# A nanobody meets a bacterial N-acetyltransferase

An arginine flanked by glycines sits in a surface loop of our target, a bacterial N-acetyltransferase. That loop and the neighbouring helices form the site for a designed nanobody. The structures here are computed rather than measured, as is every verdict on whether a mutation strengthens, weakens or maintains binding.

Target sequence: MSNEGLEIRHHDEGSQGEYRAHLSNSDKIGRLTWKKRGENVRVADHTLVPKEIGGRGIAAALVDALIKDARQEGFKIVPQCSYVEKKFDEHPEWSDLRAL

Starting nanobody: EVQLVESGGGLVQPGGSLRLSCAASGFTISEYAMSWVRQAPGKGLEWIGRIYFYGKINYNPSLKSLVTISRDNSKNTLYLQMNSLRAEDTATYYCARAGDFDFPDGIDELEYWGQGTTVTVSS

Computed backbone of the complex, before any changes:
């Protein structure tokens, strides 16, 4: 997602990965990490946004990128991170993407 | 230094429409997530929706059909368009900005609040 000076880059290492939010006007980076569980599940385990770039919706953009990839690539998500879990609770339309 | 001033409230008939404004100063509105919240008389706070700095809007599902959030970055102003208003929409309406931390949608992370503007829906 690259709009309004925000770019989400995904670093996929196979067994784990990380979404990184880059801003055009800061060297601080937001991160959402995941680990693979089985063949088609990503466990979203950490969402980290530095205070200096907080309050903008960067964590929401990271989750949106994960959701977009789940739709496109066909994996399910375990929301182990409390931020991601709360987003799933607030988005009943994502329930088909949630794994236990 | 951060200041939010809501305006555009008033008396409106059922079925009517109203646009509220929130003028921001002390910060650039397009750099932050901005929210609308309302409080009906004698009730708790109810989150209406949020616009993220990158332009995406997330609404309270129970209110989504009634409201539209927008902003004008050149005027540093947030808007709430309300349509088909009912007596139950009578409330004080606030705009608010999150503090330094990202939280999920809702009111828990809102640190900076305007004074509110009152909407009364009555015949």
């Amino acid at each position: 997602m690259s709009n309004e000076g925000l770019e989400i880059r995904h670093h996929d290492e196979g067994s784990q990965g990380e979404y990184r939010a880059h801003l055009s006007n800061s060297d601080k980076i937001g991160r959402l990490t995941w680990k693979k569980r089985g063949e088609n599940v990503r466990v979203a385990d950490h969402t980290l946004v530095p205070k200096e770039i907080g309050g903008r919706g960067i964590a929401a953009a990271l989750v949106d990128a994960l959701i977009k990839d789940a739709r496109q690539e066909g994996f399910k998500i375990v929301p182990q991170c409390s931020y991601v879990e709360k987003k799933f609770d607030e988005h009943p339309e994502w329930s088909d993407l949630r794994a236990l | 230094e951060v200041q939010l001033v809501e305006s555009g409230g008033g008396l409106v008939q059922p079925g009517g429409s109203l646009r509220l404004s929130c003028a921001a100063s002390g910060f650039t509105i397009s750099e932050y997530a901005m929210s609308w919240v309302r409080q009906a008389p004698g009730k708790g706070l109810e989150w209406i929706g949020r616009i993220y700095f990158y332009g995406k809007i997330n609404y309270n599902p129970s209110l989504k059909s009634l409201v539209t959030i927008s902003r004008d970055n050149s005027k540093n102003t947030l808007y709430l368009q309300m349509n088909s208003l009912r007596a139950e929409d009578t409330a004080t309406y606030y705009c608010a900005r999150a503090g330094d931390f990202d939280f999920p949608d809702g009111i828990d992370e809102l640190e900076y609040w305007g004074q509110g503007t009152t909407v009364t829906v009555s015949s």

Each round mutates the template, meaning the best design so far. Numbering runs sequentially along each chain, with no antibody scheme, and residues belong to the nanobody unless marked as the target's.

## CDR loops along the target's helices

Q: What happens with K56->G in CDR2, plus F103->G and P104->G in CDR3?

A: Predicted binding is weaker. In the template, K56 forms a salt bridge with target D64, F103 grazes target Y83, and P104 rests against target Y83 and K86. The variant has no reliable pose, and the loss cannot be assigned to any one mutation.

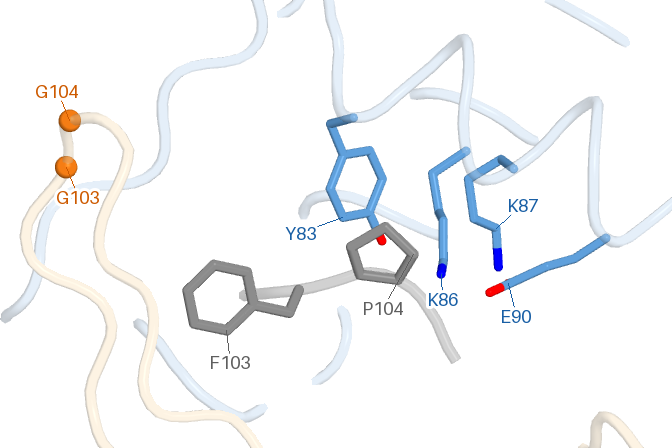
F103->G and P104->G overlaid on the template's pose near target Y83, K86 and K87, with old side chains gray, new ones orange and target residues blue. These views use one predicted model apiece and draw its polar contacts as dashes; a bond that most other predictions lack is treated as absent in the text.

Q: How does P104->Y fare alone?

A: It comes out behind in the prediction. Tyrosine may be too bulky for proline's place beside target Y83 and K86, though its own placement is uncertain.

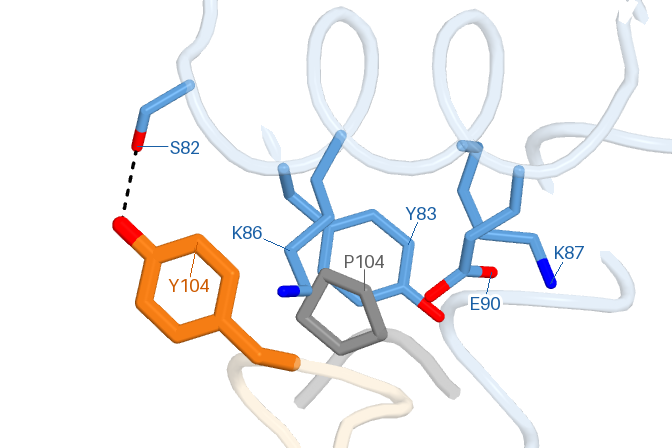
P104->Y beside target Y83, K86, K87 and E90.

Q: What does K56->R do?

A: The swap is predicted to be damaging. Arginine keeps the positive charge that pairs lysine with target D64, so charge alone cannot explain the result, and there is no dependable pose to consult.

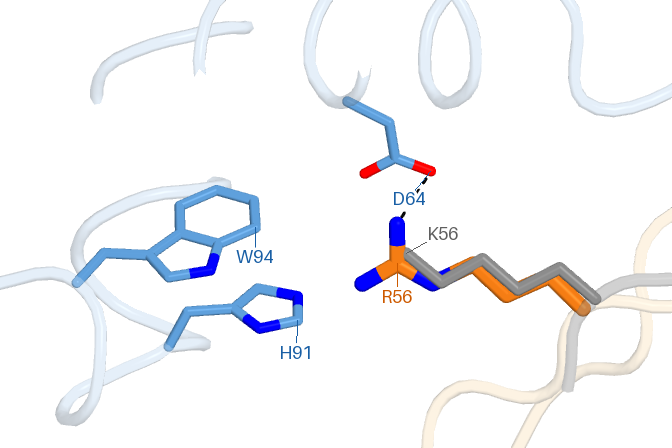
K56->R with target D64, H91 and W94.

## Around the glycine-rich loop

Q: What about A33->D, F53->Y and N58->S together?

A: Predicted binding is much weaker, with no clear pose. In the template, CDR1's A33 lies against target R56 and makes a backbone hydrogen bond with target G55. In CDR2, F53 nestles among target L6, L23, R56 and I58, while N58 skims target K87 and H91. Added charge or a hydroxyl may suit the close packing around target R56 poorly.

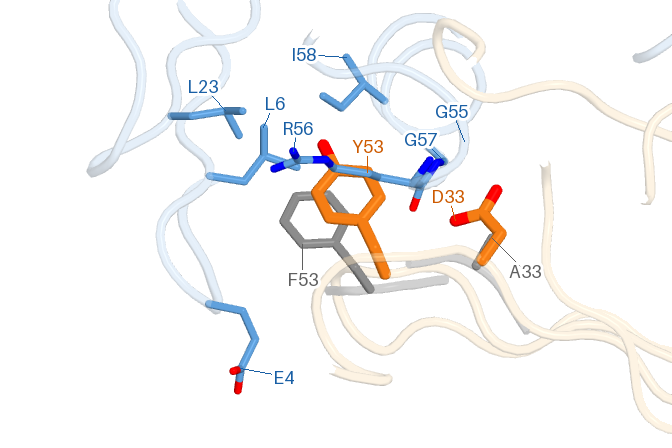
F53->Y and A33->D overlaid on the template's pose, near target L6, L23, G55, R56 and I58.

Q: Does Y32->T in CDR1 change anything?

A: It is predicted to be tolerated, and the template stays. Tyrosine only brushes target G54, G55 and R56, and threonine still brushes the latter two, suggesting that the ring contributes little. Elsewhere, K56 loses its packing against target D64.

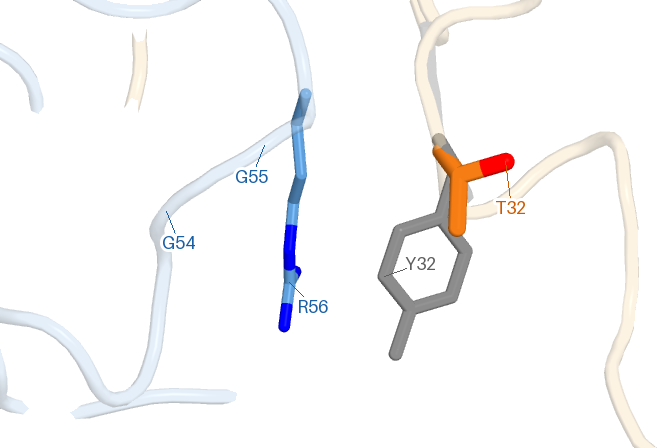
Y32->T next to target G54, G55 and R56.

Q: What follows from Y52->I, F53->L and G99->M?

A: This variant falls far behind in the prediction and cannot be placed reliably. The template's Y52, in CDR2, covers target G57 and A60 and hydrogen-bonds to target K87, a bond isoleucine's side chain cannot make. Leucine also replaces the well-packed F53 ring, and methionine adds bulk where CDR3's G99 approaches target G54 and G55. Any of these could contribute.

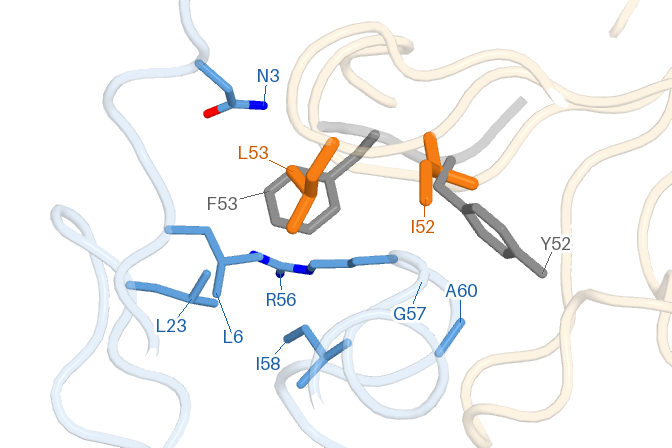
F53->L and Y52->I among target L6, L23, G57, I58 and A60.

Q: How does Y54->W in CDR2 compare?

A: Predicted binding weakens. Y54 fits against target L6, G57 and A61 and hydrogen-bonds to the backbone of the latter two. Tryptophan is larger and lacks the hydroxyl, a plausible cause, although its contacts are unresolved.

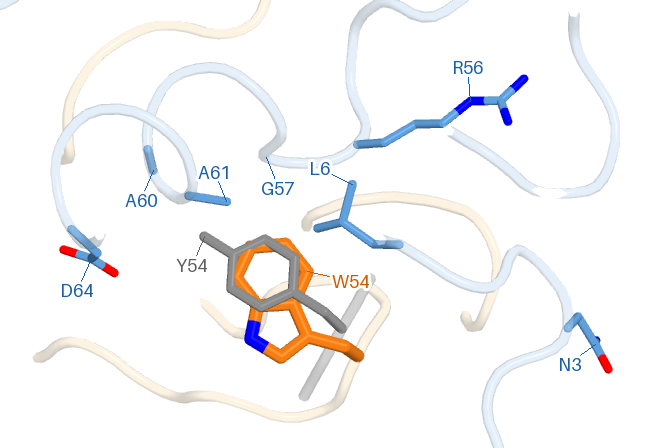
Y54->W near target L6, G57, A61 and D64.

## Across the loop and its flanking helices

Q: What if CDR3 takes F101->Q, F103->W and D105->R?

A: The set is predicted to be damaging. In the template, F101 leans on target K51, F103 lightly touches target Y83, and D105 forms a salt bridge with target K87 while sitting near target E90. Arginine could trade repulsion from that glutamate for repulsion from nearby lysines, but no trustworthy pose shows this.

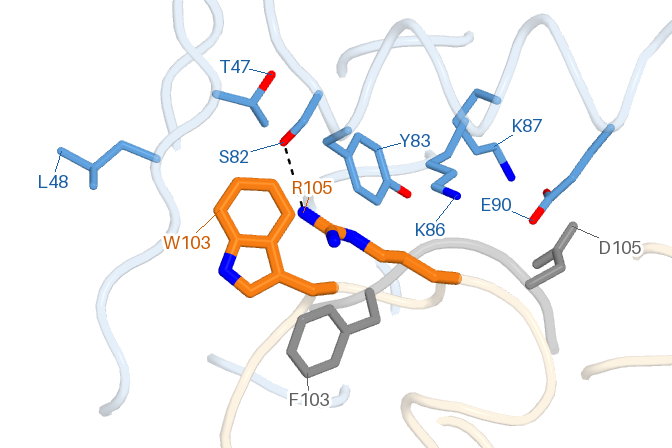
F103->W and D105->R with target Y83, K86, K87 and E90.

Q: Where do A33->V, F53->W and F103->L land?

A: Far behind the template in the prediction, without a settled pose. A33 and F53 both hold the target's loop through backbone hydrogen bonds, and larger side chains might push those backbones apart. The effect of leucine near target Y83 cannot be separated out.

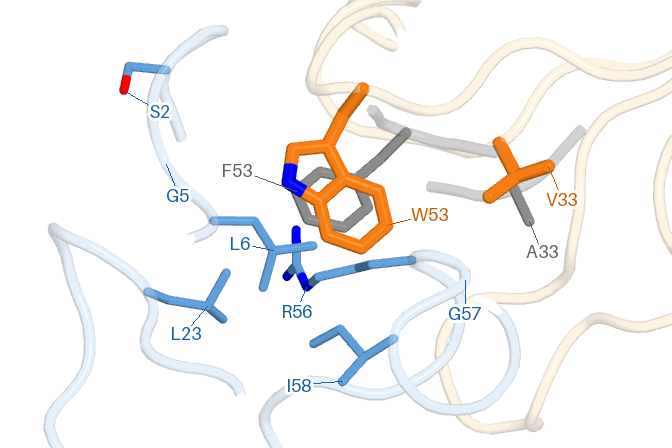
F53->W and A33->V beside target L6, L23, R56 and I58.

Q: What comes of E31->G, G99->F and F101->T?

A: Predicted binding drops sharply, and the pose is uncertain. CDR1's E31 has only a glancing contact with target R56 to lose. A ring at position 99 might crowd target G54 and G55, while threonine offers target K51 less surface than F101 does.

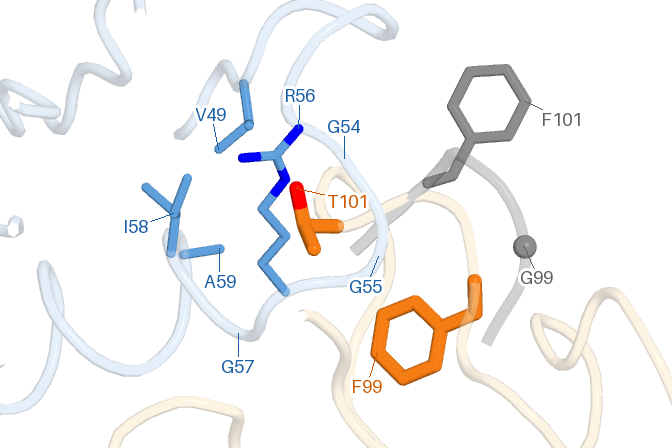
F101->T and G99->F near target V49, G54, G55 and R56.

Q: What does Y52->E do by itself?

A: It is predicted to be highly damaging. Glutamate could in principle pair with target K87, but no convincing pose emerges. The likely lesson is that tyrosine's flat ring over target G57 and A60 matters, since a glycine leaves backbone exposed for a ring to lie on.

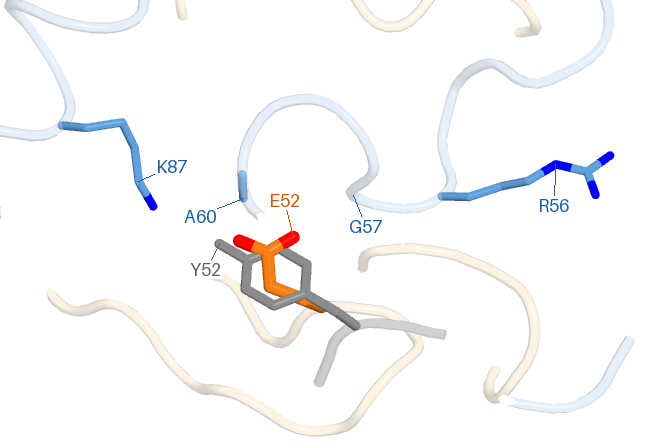
Y52->E with target R56, G57, A60 and K87.

Q: How about K56->H, N58->S and A98->K?

A: Predicted binding is far weaker, and the new contacts are unknown. Mostly neutral histidine replaces the salt-bridge partner of target D64, serine shortens the reach toward target K87 and H91, and lysine puts a long, charged chain where CDR3's A98 grazes target G55. Their individual effects remain open.

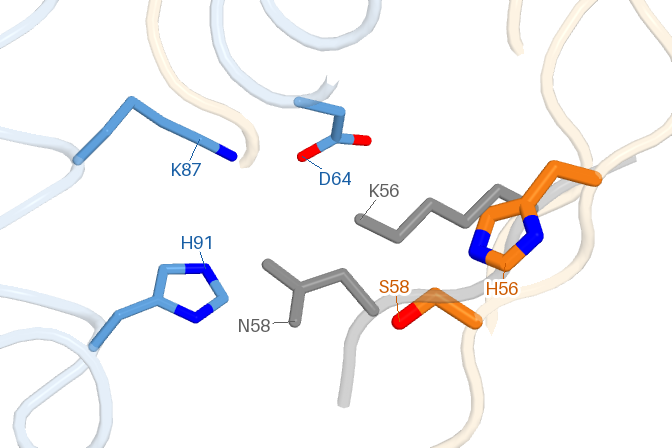
K56->H and N58->S facing target D64, K87 and H91.

## The patch around target K87 and H91

Q: What is the effect of N58->D?

A: Predicted binding is much stronger, and this variant becomes the template. Where asparagine hardly engages target K87 and H91, aspartate forms a salt bridge with the lysine and a hydrogen bond with the histidine. Adding charge with almost no change in shape apparently gains more than it costs in repulsion from nearby target E90. In CDR3, P104 shifts from target Y83 to target G55, and D105 now packs against that tyrosine and hydrogen-bonds to it.

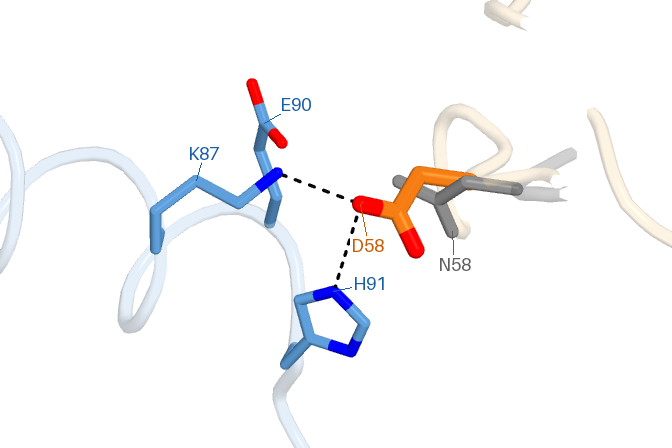
N58->D beside target K87, E90 and H91.

Q: And D58->F at the same position?

A: It comes out behind in the prediction. Phenylalanine rests on target H91 but gives up the salt bridge and hydrogen bond, suggesting that polar pairing is worth more here than bulk. Framework residues W47 and P61 also lose their packing against target E90 and P92, respectively.

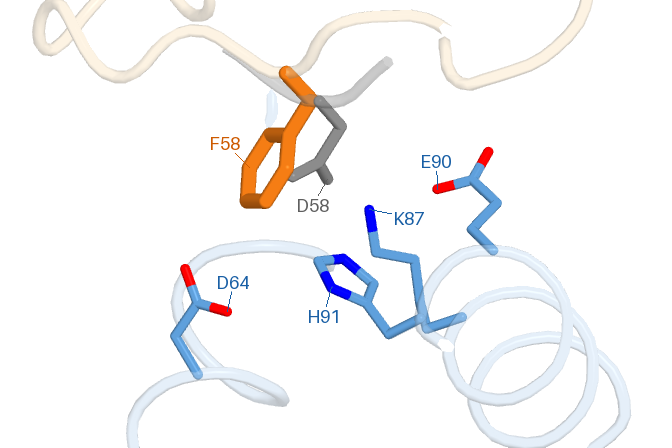
D58->F with target D64, K87, E90 and H91.

## The CDR3 and CDR2 sides of the interface

Q: What does F101->Y bring?

A: Predicted binding is about the same, so the template stays. Both residues make a backbone hydrogen bond with target G55, which needs no particular side chain. Tyrosine also leans on target K51, to no evident benefit.

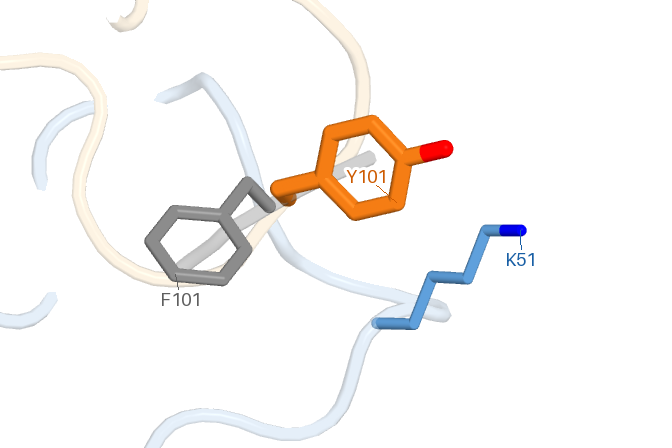
F101->Y next to target K51.

Q: How do E31->K, K56->G and F103->G fare?

A: They are predicted to be tolerated, though not carried forward. Position 31 still just brushes target R56. The glycines give up the salt bridge to target D64 and the packing against target T47, A59 and Y83. Y54 also loses its hold on target G57, while P104 moves from target G55 back to target Y83. The contacts do not explain why these losses cost so little.

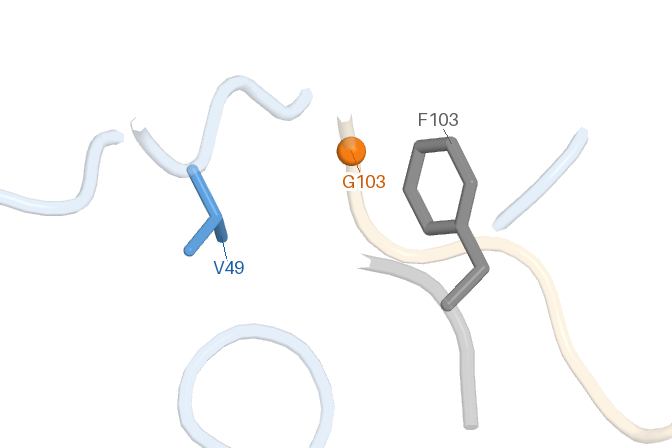
F103->G near target V49, with the template overlaid on the variant's pose.

Q: What results from Y52->A, F53->H and K56->E?

A: The combination is predicted to be severely damaging and yields no reliable pose. Alanine removes the ring over target G57 and A60, histidine brings polarity to target L6, L23 and I58, and glutamate sets a like charge near target D64. Each is a plausible contributor.

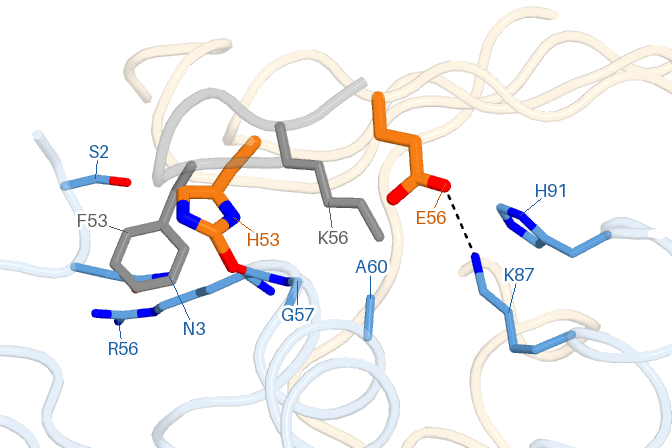
F53->H and K56->E with target R56, G57, A60 and K87.

Q: What happens with K56->G, D100->Y and P104->G?

A: The variant comes out ahead in the prediction and becomes the template. G56 gives up the salt bridge to target D64, and G104 only skims target G55, where proline packs. Y100 keeps aspartate's light contact with target K51 and G54 and extends it to target G55, while Y54 loses its hydrogen bond to the backbone of target G57. These contacts do not account for the gain, and no single mutation can take the credit.

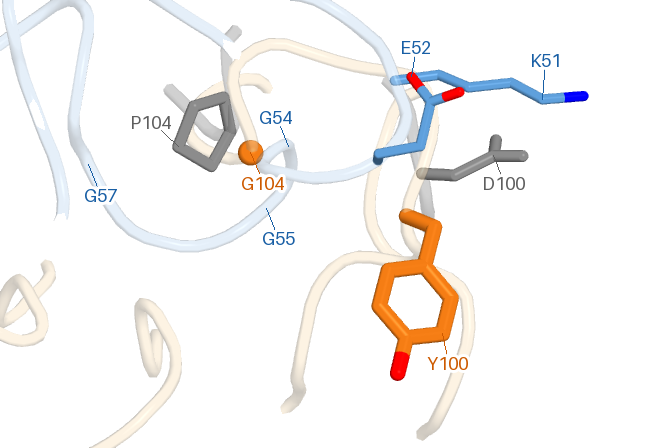
D100->Y and P104->G near target K51, E52, G54 and G55.

## The whole interface

The best design overall carries K56->G, N58->D, D100->Y and P104->G. Its predicted binding is much stronger than the starting nanobody's, and its interface is modelled with confidence.

Final sequence: EVQLVESGGGLVQPGGSLRLSCAASGFTISEYAMSWVRQAPGKGLEWIGRIYFYGGIDYNPSLKSLVTISRDNSKNTLYLQMNSLRAEDTATYYCARAGYFDFGDGIDELEYWGQGTTVTVSS

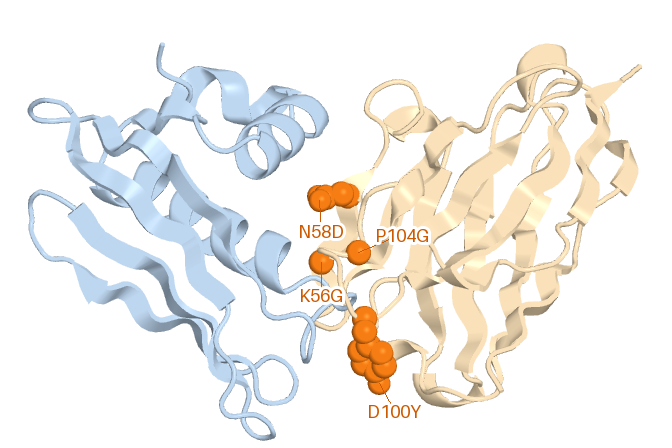
The final complex, with the target pale blue, the nanobody pale orange and side chains that differ from the start as orange spheres.

The predictions favor an aromatic CDR2: Y52 over target G57 and A60, F53 among target L6, L23 and I58, and Y54 hydrogen-bonding to the backbone of target A61. The case is direct for Y52 and Y54, whereas F53 changes only alongside other residues. At position 58 they favor aspartate, paired with target K87 and H91, the clearest gain from a single mutation.

A33, F53 and D102 hold the target's glycine-rich loop backbone to backbone. Along the helix bearing target K87, D105 engages target Y83 and K86, and R50 pairs with target E90. Positions 32 and 101 allow some variation, and with D58 present, glycine is accepted at 56 and at either 103 or 104 in the combinations tried.

The predictions argue against glutamate at 52, tryptophan at 54, arginine at 56, phenylalanine at 58 and tyrosine at 104. They also favor keeping A33, A98 and G99 small beside the target's loop, though that advice rests on combined mutations.